# Substitutions in a minibinder against a LytTR family regulator

The target is a LytTR family transcriptional regulator from Emticicia, and the sequence used here may represent one domain of the protein. Its binding site spans beta strands and adjoining loops, where aromatic and aliphatic side chains lie alongside charged ones.

Target sequence: MNSIDFELQKVKATFSHSDYAEDHLQIKVFYLDRWIKIPMEKIVRLEGDCNYTYIYTQNREYLAARTLKDFEKMFGEELFLRIHKSHLVNMMFVKGVEVAKNAGEIKIEGGRHIGVSRRRLKEVINKLAYFHSA

Starting minibinder, 93 residues: SFENETPEERKERYLELMSMMMHYMLGRGKKILAENKDKSIEEKRKLLEELADELVKTAKEVAAEKGIKLSEEELAQFKKDFIRMGERLLRQQ

Computed backbone of the complex, before any changes:
């Protein structure tokens, strides 16, 4: 290994340790007989079902044996928003909010609509407005 | 490896096994439903329940290969989870 390769390896190690997104913001899922890592910014939404969570990217669905609450804690509130007991959405992929009677719906990139819990609706609208105002 | 394993490490290995097995249930379950569109809901349910039974046996074998000894409660939980996944797949048709 020459000195240039050594310096590049040192820089990569330091960079990976210092909040470079790939390792800090990735989740591990099992897919096609192997474990892969998915950057959280590529996740469109998560849907909880008891002890399992469905993880949707723009291209496919994954499944993890972790609760939606676990993912909510892991991701924090900077990018993801809990809109329903069973739904956690990435605010980057939200195209709009529609209010119909006593219920609200989030419109997701790609045309999907997801219901917002009545008790969460006001907070959801406020947080989406704040997120998209930047 | 398992002599010095903490309870947290054991739980993590168990959750990884569950993730693997549920991935197989989800994928194979979807395939079964796609290949049997003309069958009744009850016939489809029976096929998914047969898959669940097969995957419980597979889970036991995979666990053994990875040095995980599954309890009877854990095996029962796998079956419950597989059945629940099957019902979800039926509702999504």
């Amino acid at each position: 290994m020459n000195s240039i390769d050594f310096e590049l390896q040192k820089v990569k190690a330091t960079f990976s340790h210092s909040d470079y997104a790939e390792d800090h913001l990735q989740i591990k899922v099992f897919y096609l007989d192997r474990w892969i890592k998915i950057p959280m910014e590529k996740i469109v939404r998560l849907e909880g079902d008891c002890n399992y969570t469905y993880i949707y990217t723009q291209n496919r669905e994954y499944l993890a044996a972790r609760t939606l609450k676990d993912f909510e804690k892991m991701f924090g509130e900077e990018l993801f928003l809990r809109i329903h007991k069973s739904h956690l959405v990435n605010m980057m992929f939200v195209k709009g909010v529609e209010v119909a009677k006593n219920a609200g719906e989030i419109k997701i990139e790609g045309g999907r609509h997801i219901g917002v819990s009545r008790r969460r609706l006001k907070e959801v609208i406020n947080k989406l407005a704040y997120f998209h105002s930047a | 490896s398992f002599e010095n394993e903490t309870p947290e490490e054991r739980k993590e290995r168990y959750l990884e096994l569950m993730s693997m097995m549920m991935h197989y249930m989800l994928g194979r379950g979807k395939k079964i439903l796609a290949e049997n569109k003309d069958k009744s809901i009850e016939e489809k349910r029976k096929l998914l329940e047969e898959l669940a039974d097969e995957l419980v046996k597979t889970a036991k074998e995979v666990a053994a290969e990875k040095g995980i000894k599954l309890s009877e409660e854990e095996l029962a939980q796998f079956k419950k989870d597989f059945i629940r996944m099957g019902e979800r797949l039926l509702r999504q048709q």

All structures and binding effects described here come from computation rather than measurement.

Initially, binder helix 1 sets Met18 and Met22 against target Tyr52, Met20 against target Phe30 and Trp35, and Ser19 against the backbone of target Ala65. Helix 3 brings Arg84 and Arg88 to an acidic patch formed by target Glu47 and Asp49. Each mutant is compared with the parent sequence, meaning the best design so far.

## Met18Ile + Met22Trp

Following Met18Ile + Met22Trp, the binder is predicted to bind less tightly. Ile18 loses the methionine's packing against target Tyr52 and Ala65, while Trp22 keeps target Leu63 but also leaves Tyr52. The binder shifts, and its salt bridges to target Lys28 and Arg66 break. A poor steric fit is plausible, though neither substitution can be blamed alone. Both are discarded.

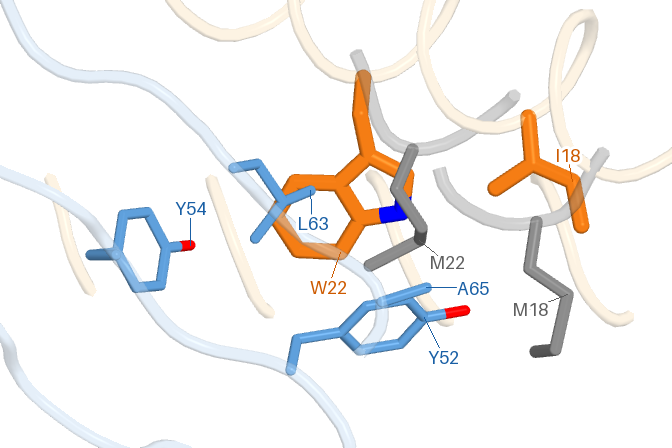
Met18Ile + Met22Trp near target Tyr52, Tyr54, Leu63 and Ala65, with old side chains gray, new ones orange and target residues blue. Here and below, any dashes link polar atoms that lie close in one sampled model; a bond that most other predictions lack is treated as absent in the text.

## Met18Ala + His23Asn

When Met18Ala + His23Asn is introduced, predicted binding holds steady. Ala18 only grazes target Tyr52 and Ala65. Binder His23 lies against target Phe30 and Tyr31 and hydrogen-bonds to the Leu32 backbone, whereas Asn23 bonds to the backbone of target Phe30 and Leu63. Gains and losses may cancel as the binder moves, and the parent sequence stays.

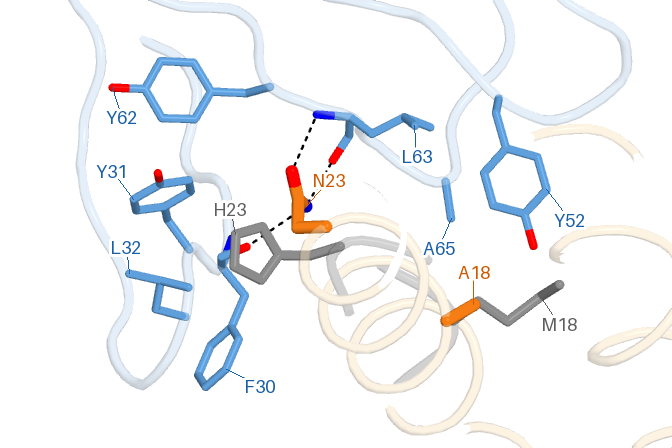
Met18Ala + His23Asn among target Phe30, Tyr31, Leu32, Tyr52, Leu63 and Ala65.

## Glu16Asp + His23Asn

If the binder takes on Glu16Asp + His23Asn, its engagement with the target is expected to be enhanced. The shorter Asp16 stays against target Trp35 but loses the salt bridge to target Lys28. Asn23 fits against target Phe30 and Leu63 and again bonds to the Leu63 backbone, suggesting that a small amide suits this strand. The credit belongs to the pair, which enters the parent sequence.

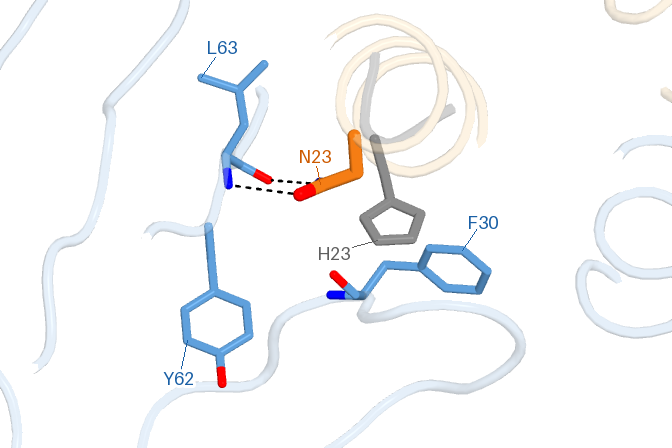
His23Asn beside target Phe30, Tyr62 and Leu63, with the old binder superimposed on the new pose.

## Tyr24Phe

The Tyr24Phe mutant is computed to bind about as strongly as its parent. In that parent, Tyr24 of helix 1 faces the target's N-terminal segment, hydrogen-bonding to Glu7 and the Ile4 backbone. Phenylalanine lacks the hydroxyl but still lies against this segment, so those bonds appear dispensable. Tyrosine is retained.

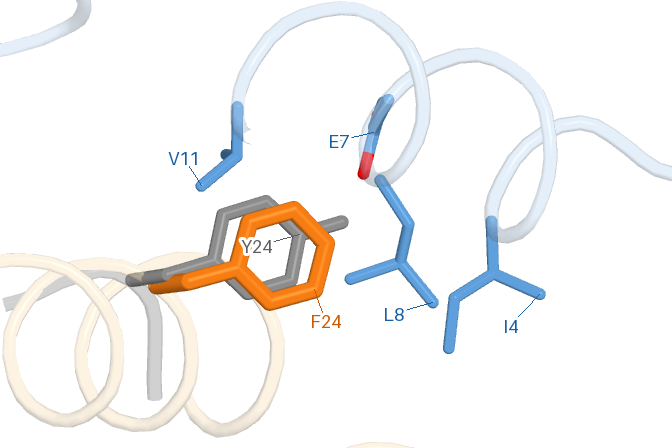
Tyr24Phe with target Ile4, Glu7, Leu8 and Val11.

## Leu15Gln

After Leu15Gln, the modelled interface is plausibly as stable as before. Leu15 in helix 1 rests against target Ala65 and Arg66. Glutamine gives up Ala65 but adds a hydrogen bond to Arg66, apparently an even exchange, and is not adopted.

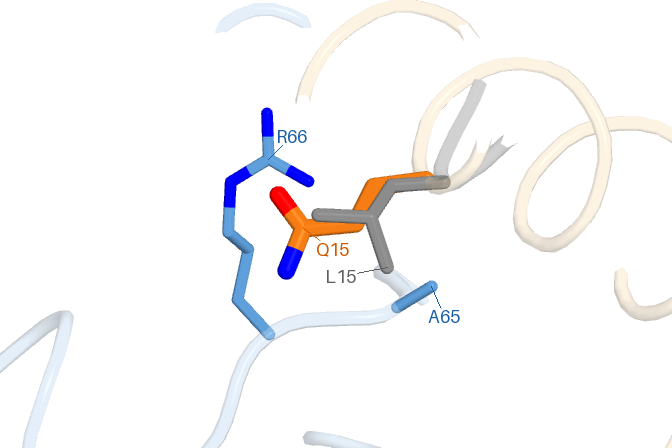
Leu15Gln beside target Ala65 and Arg66.

## Leu15Glu

Leu15Glu probably makes no difference to predicted binding. The leucine's packing disappears, the new carboxylate approaches the similarly charged target Asp70, and binder Glu12 loses its bridge to target Arg66. These changes look unfavorable and do not explain the neutral result. Leucine stays.

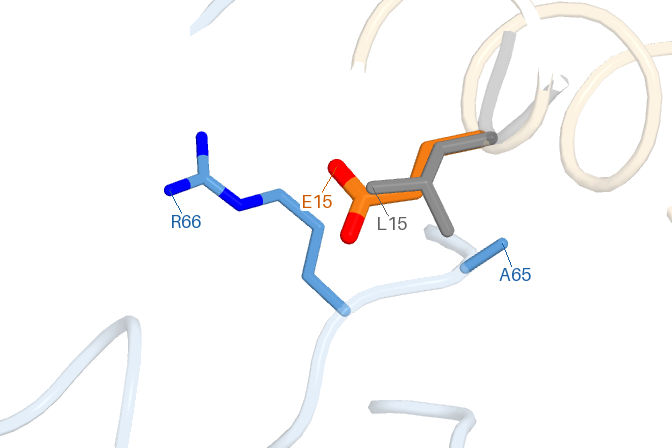
Leu15Glu beside target Ala65 and Arg66.

## Tyr24Asn

Following Tyr24Asn, the binder is expected to hold the target about as tightly as before. Asn24 leaves the target's N-terminal segment and only brushes its Phe30 and Leu32, while binder Asp16 gains a bridge to target Lys28. Neither the hydroxyl nor the ring seems essential at position 24. The parent sequence is unchanged.

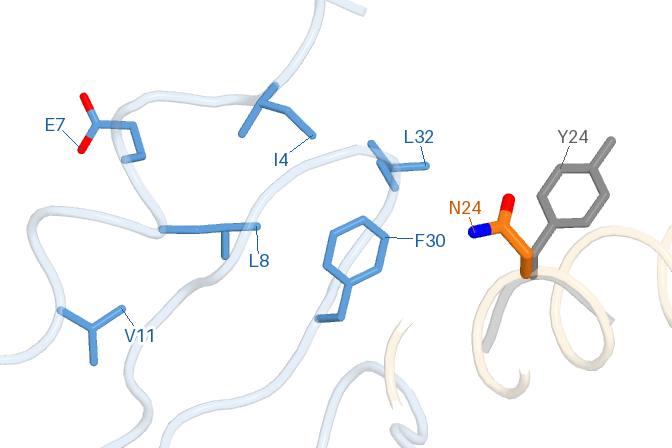
Tyr24Asn with target Ile4, Glu7, Leu8, Val11, Phe30 and Leu32.

## Arg88Phe

When Arg88Phe is introduced into helix 3, predicted binding declines. Arginine forms salt bridges with target Glu47 and Asp49 and hydrogen bonds with target Tyr54 and Tyr56. Phenylalanine preserves only the packing against Tyr54. This acidic, hydroxyl-rich patch seems to need a positively charged hydrogen-bond donor, and Arg88 is kept.

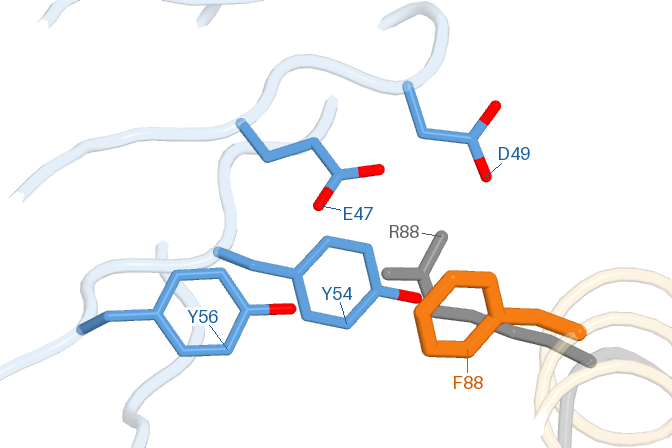
Arg88Phe among target Glu47, Asp49, Tyr54 and Tyr56.

## Arg28Tyr

With Arg28Tyr, modelled engagement is likely preserved. Arg28 in helix 1 touches target Ile4, whereas tyrosine finds no lasting partner. That contact appears to contribute little, and the substitution is not carried forward.

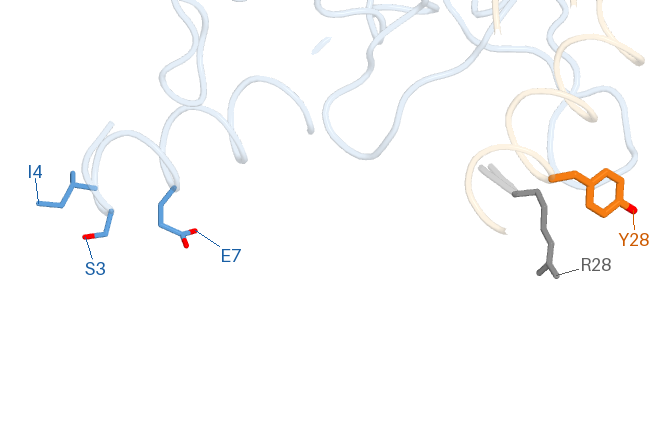
Arg28Tyr with target Ser3, Ile4 and Glu7.

## Val62Leu + Asp81Glu

The Val62Leu + Asp81Glu mutant is predicted to bind more weakly than its parent. In helix 2, Leu62 loses the valine's contacts with target Lys12 and Phe15. In helix 3, Glu81 still touches target Tyr52 but lacks the aspartate's hydrogen bond to it, perhaps because the extra methylene displaces the carboxylate. The two effects cannot be separated, and both substitutions are dropped.

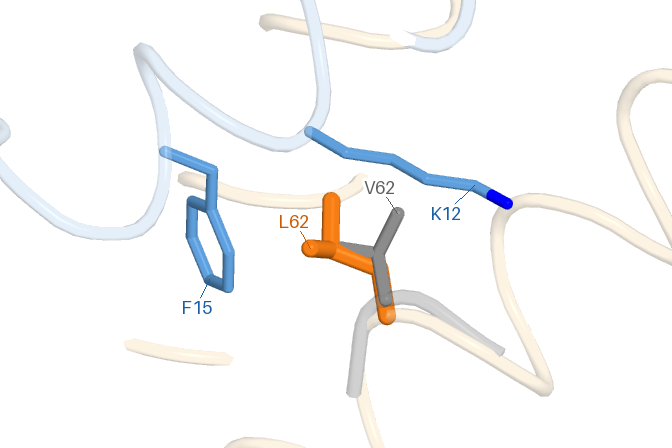
Val62Leu with target Lys12 and Phe15.

## Ser19Leu

After Ser19Leu, the modelled interface is plausibly far less stable. Serine hydrogen-bonds to the backbone of target Ala65. Leucine's side chain cannot, and instead presses against target Phe30, Leu63, Ala64 and Ala65. The binder shifts, losing contacts with target Trp35 and Arg66. A bulky hydrophobe seems ill suited to this close approach, and serine remains.

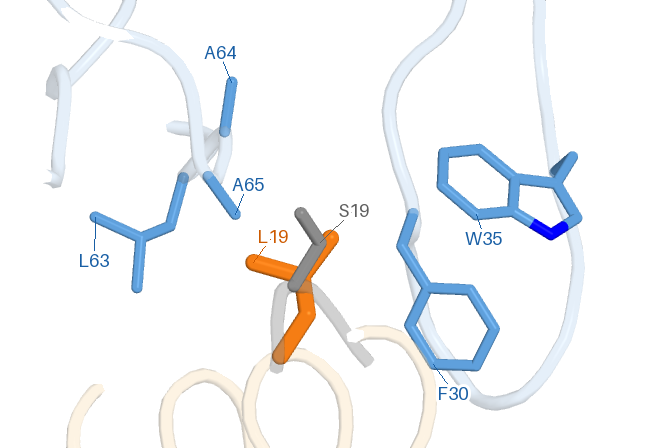
Ser19Leu among target Phe30, Trp35, Leu63, Ala64 and Ala65.

## Asp16Trp

Asp16Trp is predicted to impair binding severely. Tryptophan keeps the contact with target Trp35 and adds target Phe15, Asp19 and Tyr20, so lost contacts do not explain the result. The large indole may be harder to accommodate than either acidic side chain. Asp16 is kept.

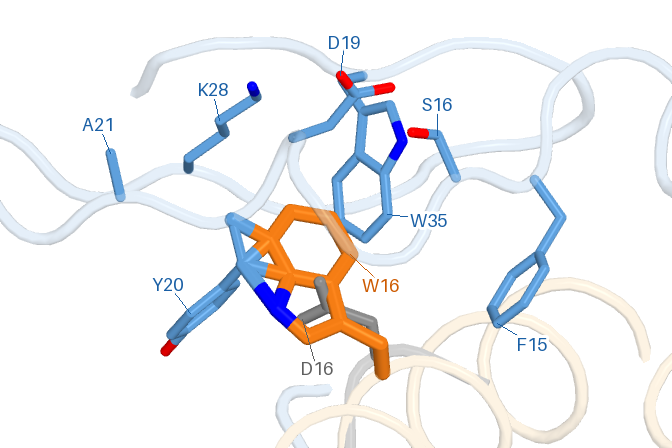
Asp16Trp with target Phe15, Asp19, Tyr20, Lys28 and Trp35.

## Leu55Met

Following Leu55Met, the binder is computed to bind about as tightly as its parent. The leucine's contact from helix 2 to target Leu8 disappears, while binder Leu26 gains one with target Tyr54. The Leu8 contact seems replaceable, and the parent sequence stands.

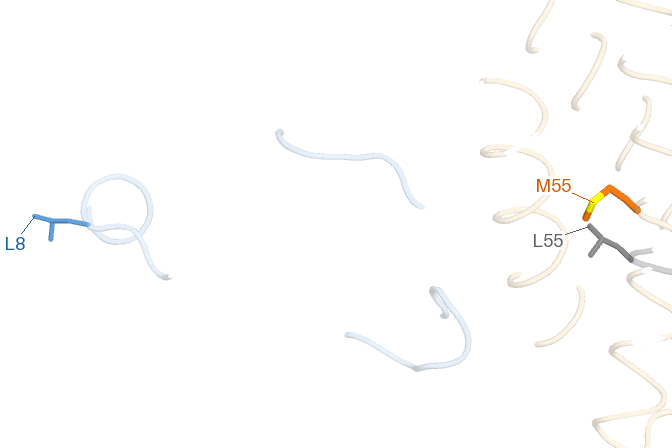
Leu55Met with target Leu8.

## Glu54Asn

When Glu54Asn is introduced into helix 2, predicted binding stays level. Glutamate touches target Leu8 but lies near the negative charge of target Asp5, and asparagine engages neither. Relief of repulsion may offset the lost packing, or both may be minor. The substitution is set aside.

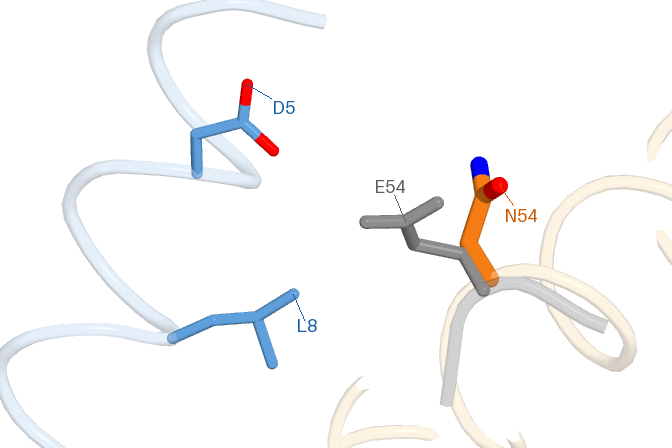
Glu54Asn with target Asp5 and Leu8.

## Glu12Pro

If the binder takes on Glu12Pro, its engagement is expected to be preserved. Proline forfeits the salt bridge to target Arg66 and only skims target His17. New contacts from binder Arg13 and Asp16 to target Phe15, His17 and Ser18 may compensate. Glu12 remains in helix 1.

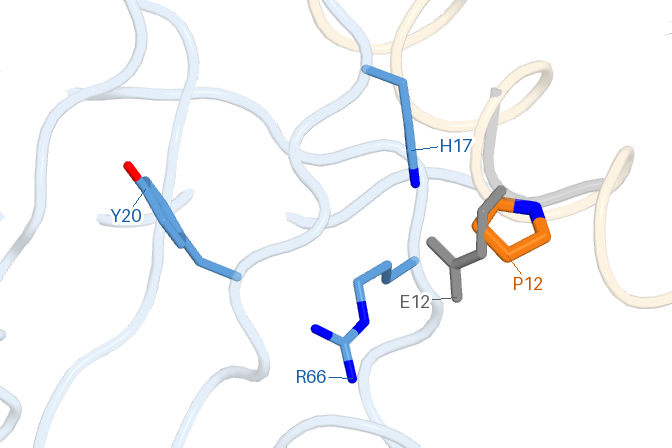
Glu12Pro with target His17, Tyr20 and Arg66.

## Met20Tyr

The Met20Tyr mutant has weaker predicted binding than its parent. Methionine nestles among target Val11, Thr14, Phe15, Phe30 and Trp35. Tyrosine reaches only target Phe30 and Asp33, and the binder changes position. A flexible nonpolar chain probably follows this surface better than a rigid ring, and Met20 stays.

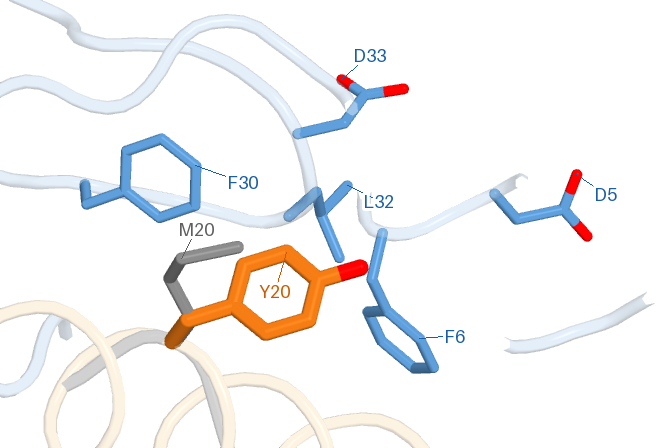
Met20Tyr with target Phe30, Leu32 and Asp33, the old binder being superimposed on the new pose.

## Met18Ala

After Met18Ala alone, the modelled interface is plausibly more stable. Methionine leans on target Tyr52, which alanine scarcely reaches. The binder resettles, and its Asp16, Ser19 and Tyr24 gain contacts with target Lys28, Trp35 and Phe30, respectively. Removing bulk may let helix 1 seat better. Ala18 joins the parent sequence, although it was neutral when paired earlier with His23Asn, a reminder that an outcome depends on its sequence context.

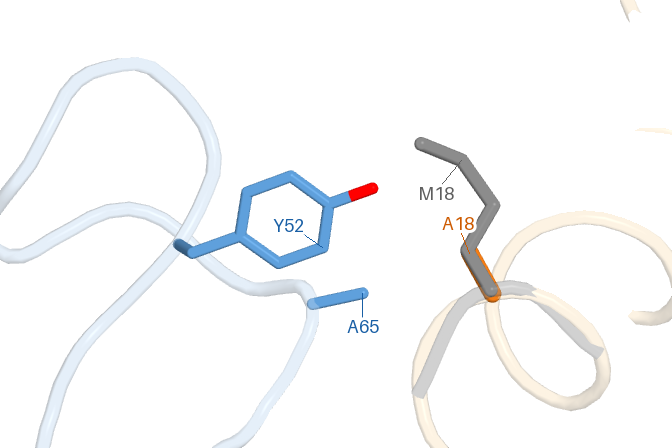
Met18Ala near target Tyr52 and Ala65, with the old binder overlaid on the new pose.

## Met22Ala

Met22Ala probably improves binding, according to the prediction. Alanine touches target Tyr52 and Leu63, as methionine does. Binder Asn23 regains packing against target Leu63, and binder Leu26 meets target Tyr62 and Leu63. A small side chain plausibly lets the helix approach this strand, which also fits the poorer result of the mutant containing Trp22. Ala22 is carried forward.

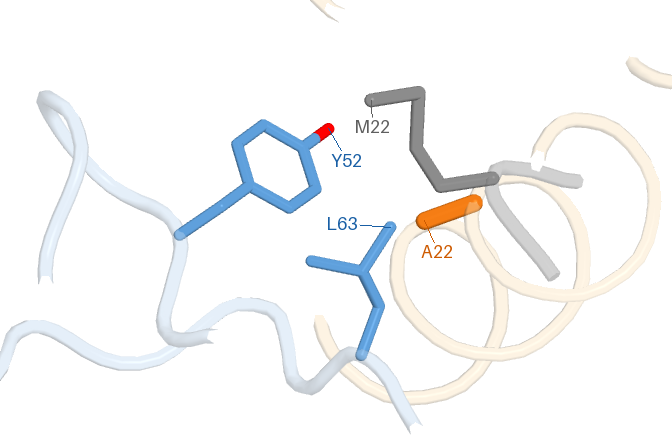
Met22Ala beside target Tyr52 and Leu63.

## Ser19Ile

Following Ser19Ile, the binder is predicted to bind far less tightly. Isoleucine contacts target Trp35 and Ala65 but loses the hydrogen bond to the Ala65 backbone, and binder Glu12 separates from target Arg66. As with leucine, added bulk, the missing hydroxyl or both may be responsible. Ser19 is retained.

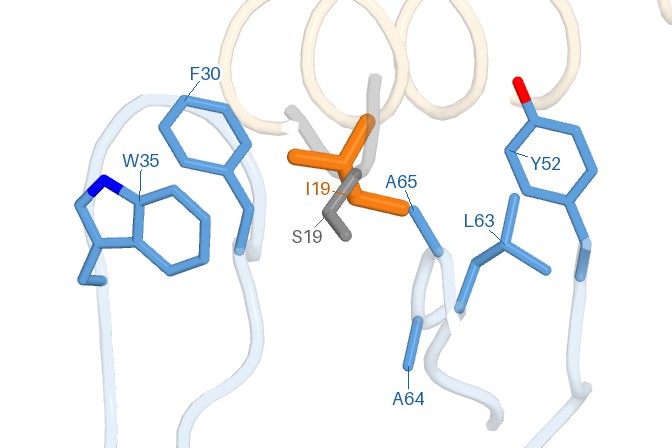
Ser19Ile among target Phe30, Trp35, Tyr52, Leu63, Ala64 and Ala65.

## Glu16Asp + Met18Ala + Met22Ala + His23Asn

The best design carries these four substitutions, all in helix 1, and is predicted to bind far better than the starting sequence. Its interface is modelled with confidence.

Final sequence: SFENETPEERKERYLDLASMMANYMLGRGKKILAENKDKSIEEKRKLLEELADELVKTAKEVAAEKGIKLSEEELAQFKKDFIRMGERLLRQQ

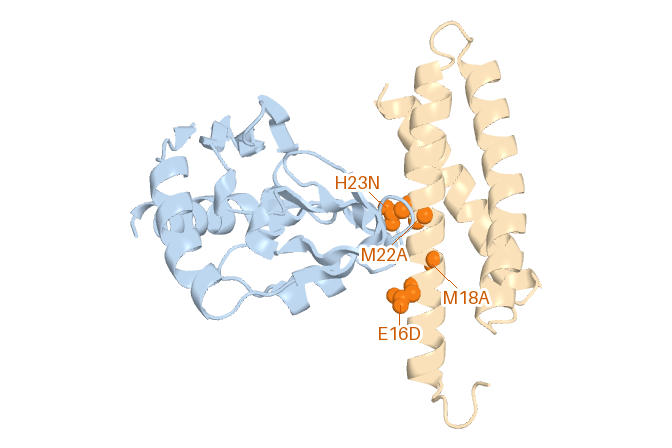
The final complex, with the target pale blue, the binder pale orange and side chains that differ from the start as orange spheres.

## What the target wants from a binder

The predictions favor a helix that presents small side chains at the center of the site. Alanine suits binder positions 18 and 22, opposite target Tyr52. Ser19 and Asn23 supply compact polar groups that bond to the target backbone at Ala65 and Leu63, although Asn23 is never tested alone. Around them, flexible Met20 covers target Phe30 and Trp35, Asp16 pairs with target Lys28, and Leu26 lies along target Glu61 to Leu63.

On helix 3, the models favor positive charge facing target Glu47 and Asp49, supplied by Arg88 and the untested Arg84. Keeping Asp81 for its hydrogen bond to target Tyr52 is also reasonable, though the evidence comes from a double mutant. Binder positions 12, 15, 24, 28, 54 and 55 tolerate the substitutions tried, and contacts with the target's N-terminal segment are absent from the final interface.

The predictions argue most strongly against bulky aliphatic residues at binder position 19 and tryptophan at 16, and also against tyrosine at 20 and phenylalanine at 88. They favor a close fit with well-placed polar groups over added hydrophobic bulk.